User: The target is shikimate kinase from Clostridium.

Target sequence: MNNIILIGMPGCGKTSLGKKASEELGLEFLDLDDYVVDRNGMTIEEMFSRSEDFFRDKESSVVREMTGYKNTIISTGGGVIKRKENMDVLKSCGYIVFIHRVPEKIIENVDTETRPLLKEGKERIYNLYRERKDLYVLYSDKILYNNDSEEEAVKKLKEIVKEYGVIK

Starting binder: NRSEEERRELLRLLEKARKMFEEVEADPDLVEELEFAYELARELREEARQFSEDIQNLFNDFFSRVEVVYDRRRQ

The predicted pose of the binder on its target:
């Protein structure tokens, strides 16, 4: 009995890869940020406007609820790794996959979607990557490199799910 | 020097990095992943400087191995 937990940078492909893999395997998909929003009736932006700790406390509460799930692909927020207790809970109920994407490709994707891209946004992505990459590695059971095609990444994720997850 | 917890976490990170590098070493098409491994190995080596000589040697050895592959594939 396991869930598959996806961690990684904003823009690394956690949600899109997770949705596609869950659809193709007939599994449930859960976006943890959406769950936090639904549970609290507040947007992520509204929670952060009160404080980052306000959001992180709500995030941690939702993480504790994940112990009641199985056979689910769970996409997490990029900052879930900032609290060790979150990761302890997630390790107890799932196999953790770090979806790795180089900052350059994350930035390229943002340019395609949001045009024009601000300099400040690019620098922020590099800063977050430097701050977090060690934690993503530390907490992961497996690293999935999403630096080529989406089709290749989905194929690899499905293989991980079959081997380590909910499908034997 | 550093707390026992910090030492254990650093060593766990080295173990994770070694496993990651095994995959990268086996597949020369993983170019960007090799860049990531090199960056990580370099940073872990810097972090290890605050610990004992035995700990530093473990990280120096890992970095040197990564550096050999990194340099070879850039030729």
């Amino acid at each position: 009995m396991n869930n598959i937990i996806l961690i990684g940078m904003p823009g690394c492909g956690k949600t899109s890869l997770g949705k596609k893999a869950s659809e193709e395997l007939g599994l449930e998909f859960l976006d943890l940020d959406d769950y936090v929003v639904d549970r609290n009736g507040m947007t992520i932006e509204e929670m952060f406007s009160r404080s980052e700790d306000f959001f992180r406390d709500k995030e941690s509460s939702v993480v504790r609820e994940m112990t009641g799930y199985k056979n689910t692909i769970i996409s997490t927020g990029g900052g879930v790794i900032k609290r060790k207790e979150n990761m302890d809970v997630l390790k107890s109920c799932g196999y953790i996959v770090f979806i790795h994407r180089v900052p350059e490709k994350i930035i390229e994707n943002v340019d395609t979607e949001t045009r024009p891209l601000l300099k400040e946004g690019k620098e922020r992505i590099y800063n977050l990557y430097r701050e977090r990459k060690d934690l993503y590695v530390l907490y992961s059971d497996k690293i999935l490199y999403n630096n080529d095609s989406e089709e290749e990444a989905v194929k690899k994720l499905k293989e991980i799910v079959k081997e380590y997850g909910v499908i034997k | 020097n550093r707390s026992e917890e910090e030492r254990r976490e650093l060593l766990r990170l080295l173990e994770k990095a070694r496993k990651m590098f095994e995959e990268v070493e086996a597949d020369p098409d993983l170019v960007e992943e090799l860049e990531f491994a090199y960056e990580l190995a370099r940073e872990l080596r810097e972090e290890a400087r605050q610990f004992s000589e035995d700990i530093q040697n473990l990280f120096n050895d890992f970095f040197s191995r990564v550096e050999v592959v990194y340099d070879r594939r850039r030729q």

All structures and outcomes discussed here are computed by a model, not measured in experiments.

What happens when the binder takes E23V, E33M, E39W and L44I together?

Expert: Predicted binding is reduced. In the starting binder, E23 in helix 1 forms a salt bridge with target K142. In helix 2, E33 rests against target Y145, E39 pairs with target K133, and L44 grazes target D134. The variant has no reliable placement on the target. Removing acids that face lysines is a plausible cost, though no single edit can be blamed. The starting binder remains the parent sequence.

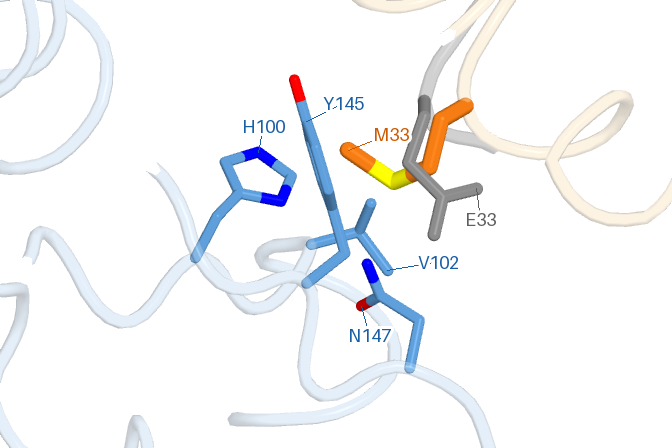
E33M is overlaid on the parent's pose near target Y145 and N147, with the old side chain gray, the new one orange and target residues blue. These views use one predicted model apiece and draw its polar contacts as dashes; the text goes by what most predictions agree on, which may be fewer bonds.

User: What about K16F, in helix 1?

Expert: That edit is predicted to be harmful. Binder K16 hydrogen-bonds to the backbone of target S140, although it also lies near the like-charged target K91. Phenylalanine removes the charge, but its side chain cannot donate that bond, which may be why the model finds no convincing complex.

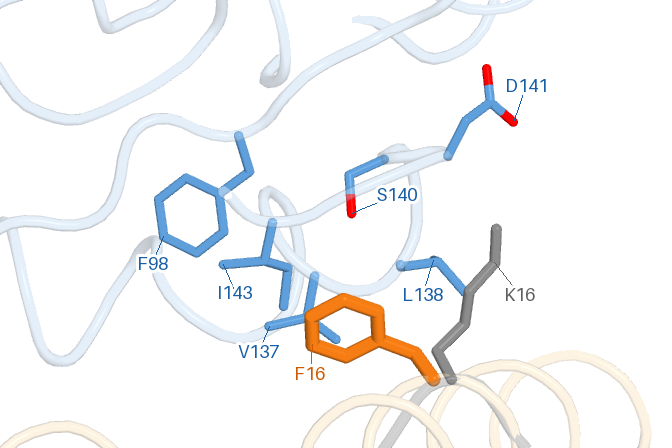
K16F is overlaid on the parent's pose beside target V137, L138 and S140.

User: How does E33P, in helix 2, fare?

Expert: Predicted binding is greatly improved. Proline lies against target Y145, as the glutamate does, and the only new interaction is a like-charge approach of binder E32 to target D148, so the contacts do not explain the gain. Perhaps the rigid ring suits the tyrosine or shapes the early part of the helix. E33P joins the parent sequence.

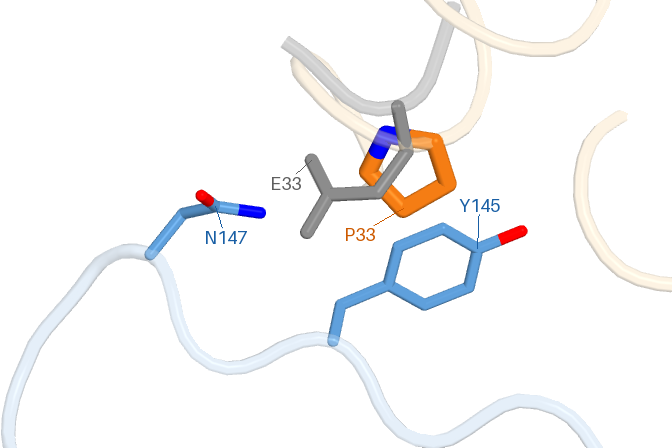
E33P is shown with target Y145 and N147.

User: And P33A at the same position?

Expert: It is predicted to weaken binding severely. Alanine gives up the proline ring that meets target Y145, and the binder's position becomes uncertain. Being small and nonpolar is apparently not enough here.

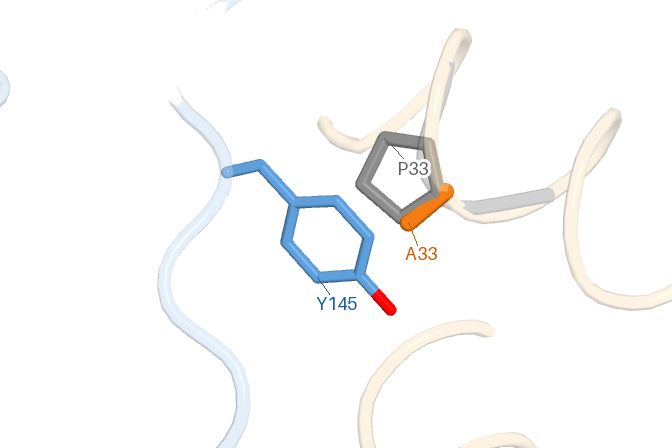
P33A is superimposed on the parent's pose next to target Y145.

User: What does K16S do?

Expert: Predicted binding is sharply reduced, and no dependable bound arrangement emerges. Serine can form hydrogen bonds, but it is probably too short to reach the backbone of target S140 as lysine does. Together with K16F, this suggests that the position needs both length and a donor group.

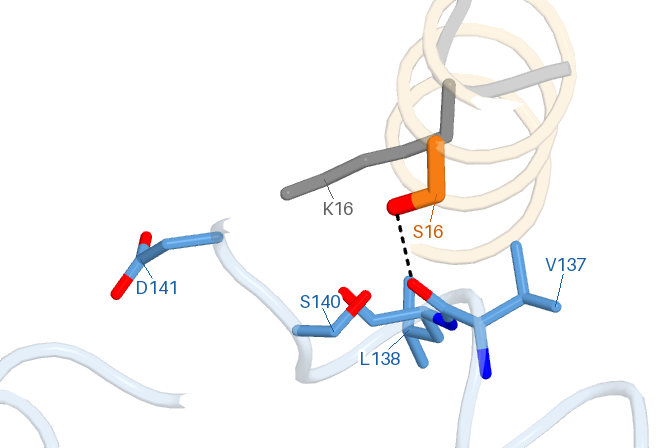
K16S appears with target V137, L138, S140 and D141.

User: What comes of L40F, in helix 2?

Expert: This edit is predicted to be helpful. Leucine touches target V137, while the larger phenylalanine also reaches target D134. Elsewhere, binder E32 settles against target Y145, while binder L13 leaves target V137 and binder E39 loses its salt bridge to target K133. Broader coverage of the target helix may outweigh those losses. The parent sequence now carries E33P and L40F.

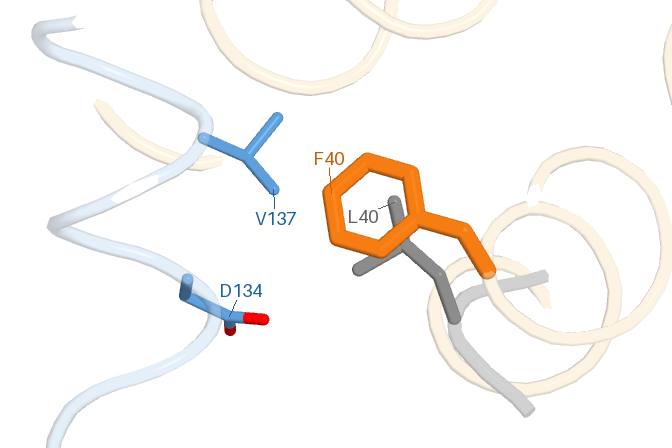
L40F is shown with target D134 and V137.

User: Suppose that position then takes F40K?

Expert: The edit is predicted to be very harmful. Binder F40 lies across target D134 and V137. Lysine could in principle pair with the aspartate, but the model cannot place this variant with confidence. A charged, flexible side chain is probably a poor cover for the nonpolar valine.

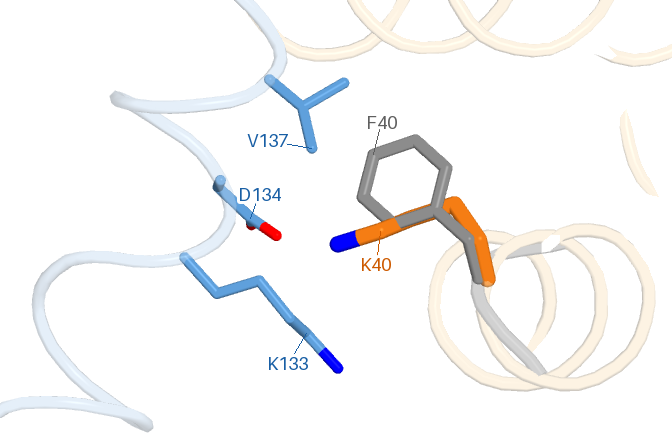
F40K is laid onto the parent's pose near target K133, D134 and V137.

User: How about F36L, one turn earlier in helix 2?

Expert: Predicted binding is greatly reduced. Binder F36 nestles among target H100, K133, V137, I143 and Y145, where helix and strands meet. Leucine keeps the hydrophobic character but is smaller and lacks the flat ring, and its complex is poorly defined. The site seems to need the size and shape of phenylalanine.

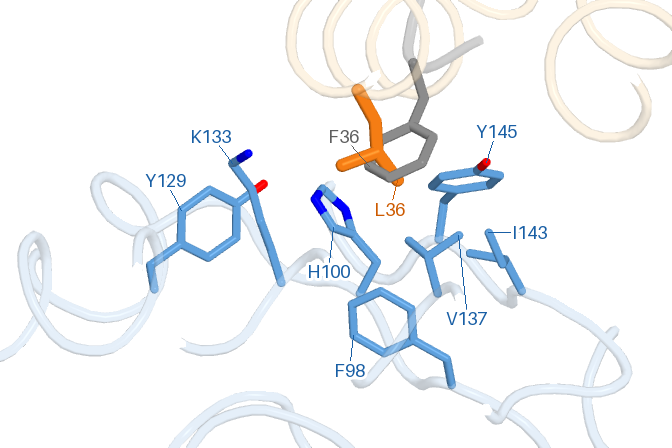
F36L is shown among target H100, K133, V137, I143 and Y145.

User: What is the outcome of combining L13F, K16R, E43Q and E47L?

Expert: The set is predicted to weaken binding substantially. In the parent's helix 1, L13 touches target D134 and L138, and K16 meets target L138 and S140. In its helix 2, E43 pairs with target K133, and E47 sits near the like-charged target D134. Crowding at position 13 or loss of the salt bridge could matter, but without a trustworthy structure or separate trials, the cause stays open.

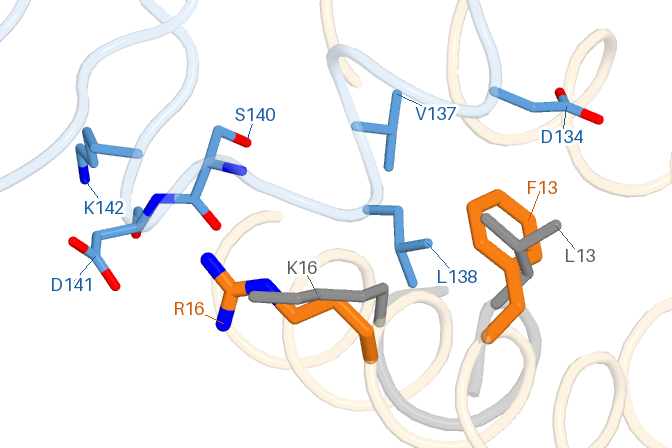
K16R and L13F are overlaid on the parent's pose near target D134, L138 and S140.

User: And K16W, E23Y, F36Y and E47K?

Expert: Together they are predicted to be very harmful, and the binding mode is unresolved. Tryptophan replaces the binder lysine that bonds to target S140, and F36Y adds a hydroxyl to the ring seated by target H100 and Y145. Either could disturb the fit. Binder E23 only brushes target K142, and E47K should suit the nearby target D134, but their individual effects are hidden in the group.

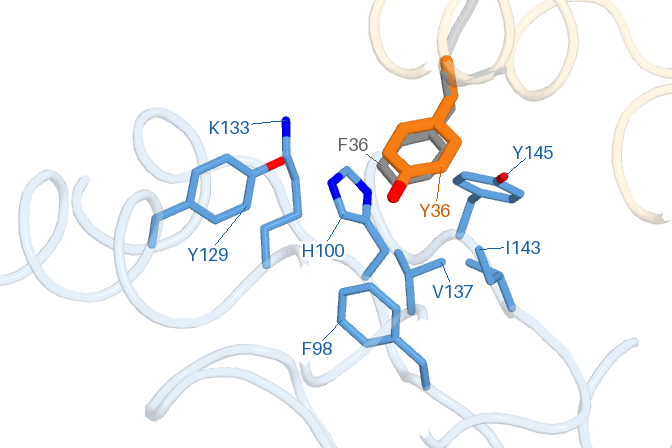
F36Y is superimposed on the parent's pose among target H100, Y129, V137 and Y145.

User: What happens with P33F?

Expert: Predicted binding is reduced by a wide margin. An aromatic ring might seem a natural partner for target Y145, which the proline touches, yet no clear docking results. Glutamate, alanine and phenylalanine all trail proline, which points to its particular shape or backbone constraint.

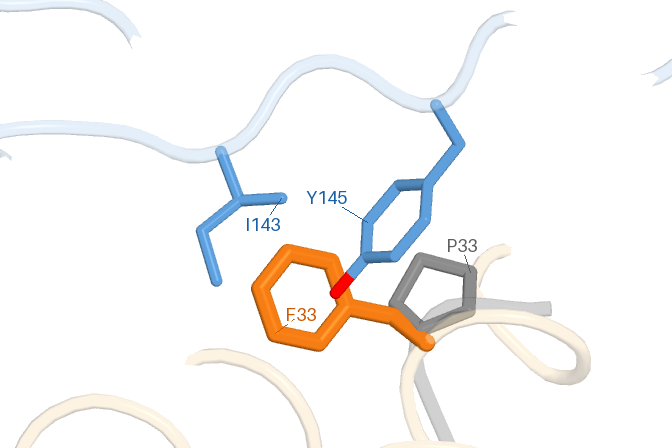
P33F is laid onto the parent's pose beside target I143 and Y145.

User: How does a trial of R12L, E32H, F36I and F40P turn out?

Expert: It is predicted to weaken binding greatly. Binder R12 only skims target L138, but binder E32 lies against target Y145 and hydrogen-bonds to target N147. That glutamate goes, along with both phenylalanines covering target V137, and a proline in the middle of helix 2 may distort it. Any of these could account for the lack of a credible complex.

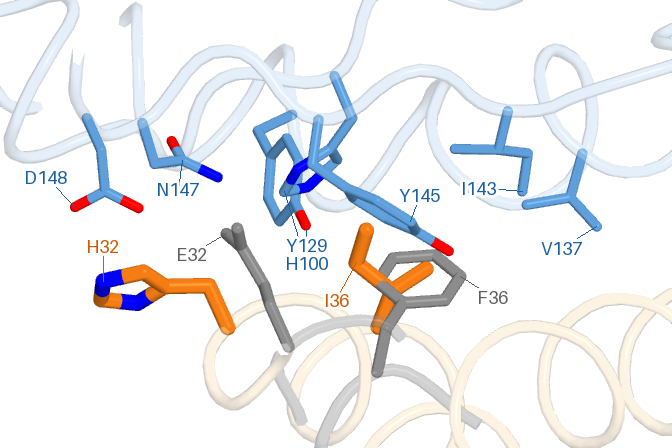
F36I and E32H appear with target H100, V137, Y145 and N147.

User: What about L58R, in helix 3?

Expert: Predicted binding is essentially unchanged. Neither leucine nor arginine makes lasting contact with the target, which probably explains why the edit appears harmless. The parent sequence keeps L58.

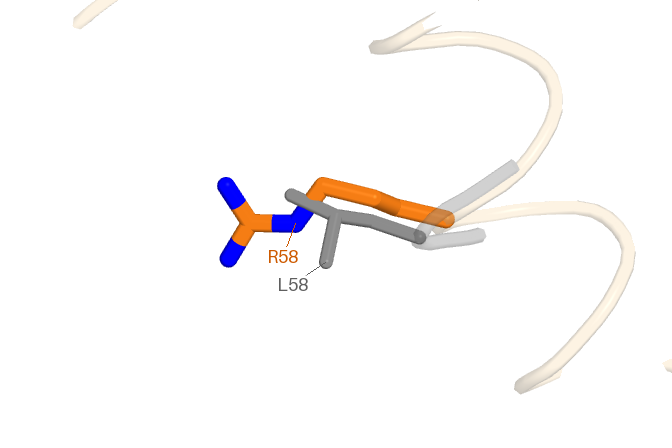
L58R is shown with no target residue close enough to draw.

User: What do L13H, K16H, E32Q and E47Y do as a group?

Expert: They are predicted to be strongly harmful. The new contacts cannot be read reliably, but the old ones suggest reasons. Histidine is more polar than the binder leucine that meets target L138, and shorter than the binder lysine that reaches target S140. E32Q and E47Y remove acids near target D148 and D134, respectively, yet any relief from repulsion fails to rescue the set.

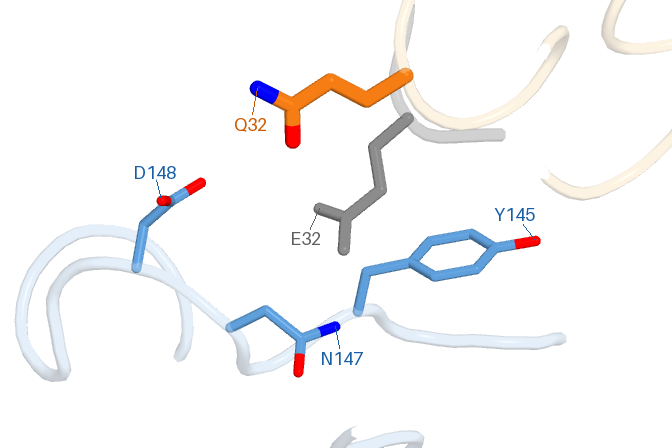
E32Q is overlaid on the parent's pose near target Y145, N147 and D148.

User: And L13Y alone?

Expert: Predicted binding is reduced. Tyrosine keeps the leucine's contacts with target D134 and L138, but others shift. In helix 1, binder K19 gains a hydrogen bond to the backbone of target D141, and binder M20 meets target V137. In helix 2, binder E32 loses its packing with target Y145 and its hydrogen bond to target N147, while binder F36 leaves target K133. The bulkier ring may tilt the binder at the expense of helix 2.

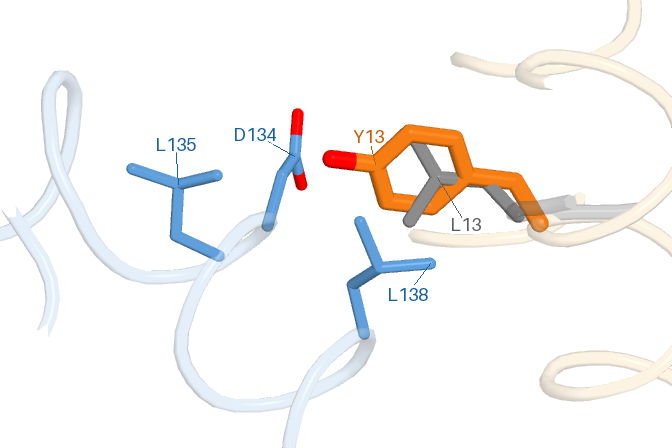
L13Y is shown with target D134, L135 and L138.

User: What follows from L13F, E32K, F36Y and E47Y?

Expert: This combination is predicted to weaken binding markedly, leaving the binder without a settled position. E32K could complement target D148, and E47Y removes a like charge near target D134. However, the set also replaces the binder's hydrogen-bond partner for target N147 and enlarges binder L13 and F36, which already fit against the target. The trial does not separate these effects.

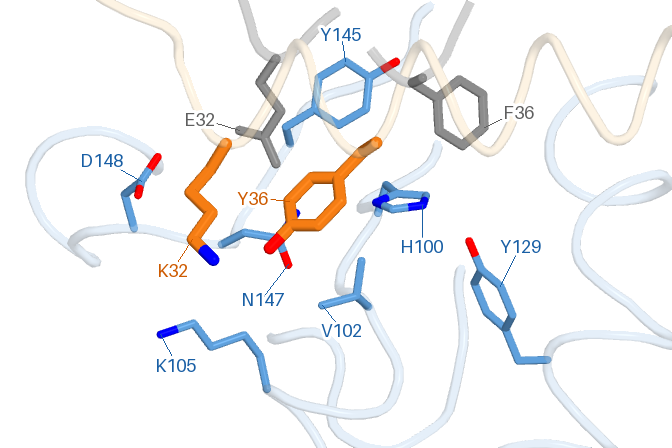
F36Y and E32K appear with target H100, Y145, N147 and D148.

User: How do E9I, R12P, F36M and F40M fare?

Expert: They are predicted to be harmful. In helix 1, binder I9 rests on target L138, which E9 only grazes, while position 12 stays marginal and its proline may strain the helix. Binder M36 keeps target H100, K133 and Y145 but loses V137 and I143. Binder M40 keeps target V137 but loses D134, and binder E32 no longer packs against target N147. Flexible methionines seem to cover this surface less fully than rings do, though the loss belongs to the whole set.

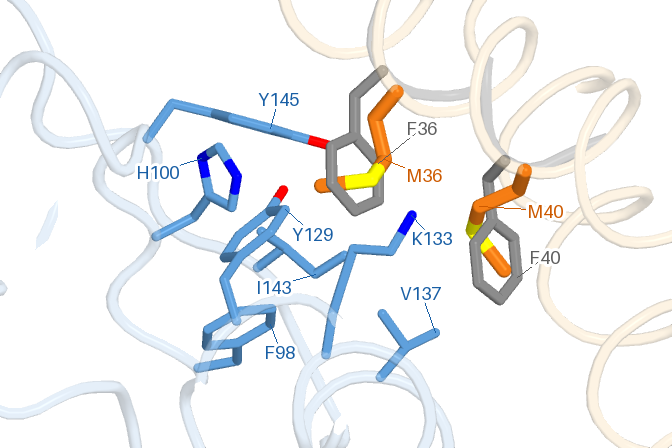
F36M and F40M are shown among target H100, K133, V137, I143 and Y145.

User: What about R12M, K16R, E43Q and E47K?

Expert: These edits are predicted to strengthen binding. Binder M12 lies against target L138, which R12 only skims. Binder R16 gives up the lysine's contact with target L138 but packs against target V137, hydrogen-bonding to the backbones of target V137 and S140 and to the serine's side chain. Binder Q43 replaces the salt bridge to target K133 with a hydrogen bond, and binder K47 turns repulsion from target D134 into a salt bridge.

K16R, E43Q and E47K also occur in sets predicted to be harmful, so context matters and no edit earns the credit alone. All four enter the parent sequence.

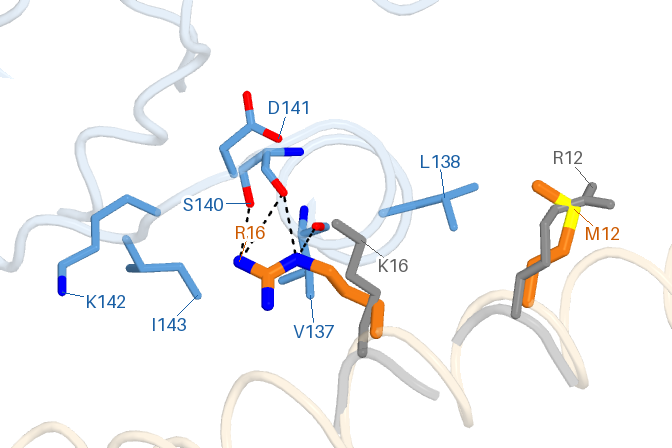
K16R and R12M are shown with target V137, L138 and S140.

User: Which design comes out best overall?

Expert: It carries R12M, K16R, E33P, L40F, E43Q and E47K. Its predicted binding is greatly improved over the start, and its interface is modelled with confidence.

Final binder: NRSEEERRELLMLLERARKMFEEVEADPDLVEPLEFAYEFARQLREKARQFSEDIQNLFNDFFSRVEVVYDRRRQ

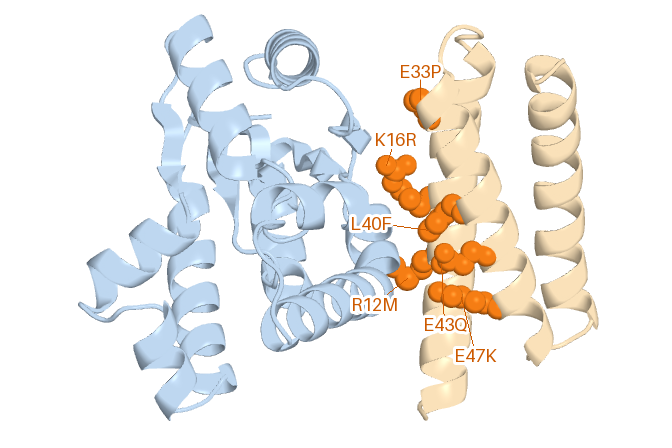
The final complex shows the target in pale blue, the binder in pale orange, and side chains that differ from the start as orange spheres.

User: What does this target want from a binder?

Expert: The predictions favor a nonpolar center on binder helix 2, with proline at 33 against target Y145, phenylalanine at 36 among target H100, K133, V137, I143 and Y145, and phenylalanine at 40 over target V137. Single edits support each choice. On helix 1, they favor leucine at 13 against target D134 and L138, and a long hydrogen-bond donor at 16, lysine or arginine, reaching the backbone of target S140.

Around that center, the best model places binder M12 on target L138 and binder M20 on target I143. Binder E23, E32, Q43 and K47 make polar contacts with target K142, N147, K133 and D134, respectively, although none of these is tested alone.

The predictions disfavor shortening position 16 or making it aromatic, putting tyrosine at 13, replacing P33 or F36, and placing lysine at 40. Added hydrophobicity is no general remedy, since shape and reach appear to matter as much.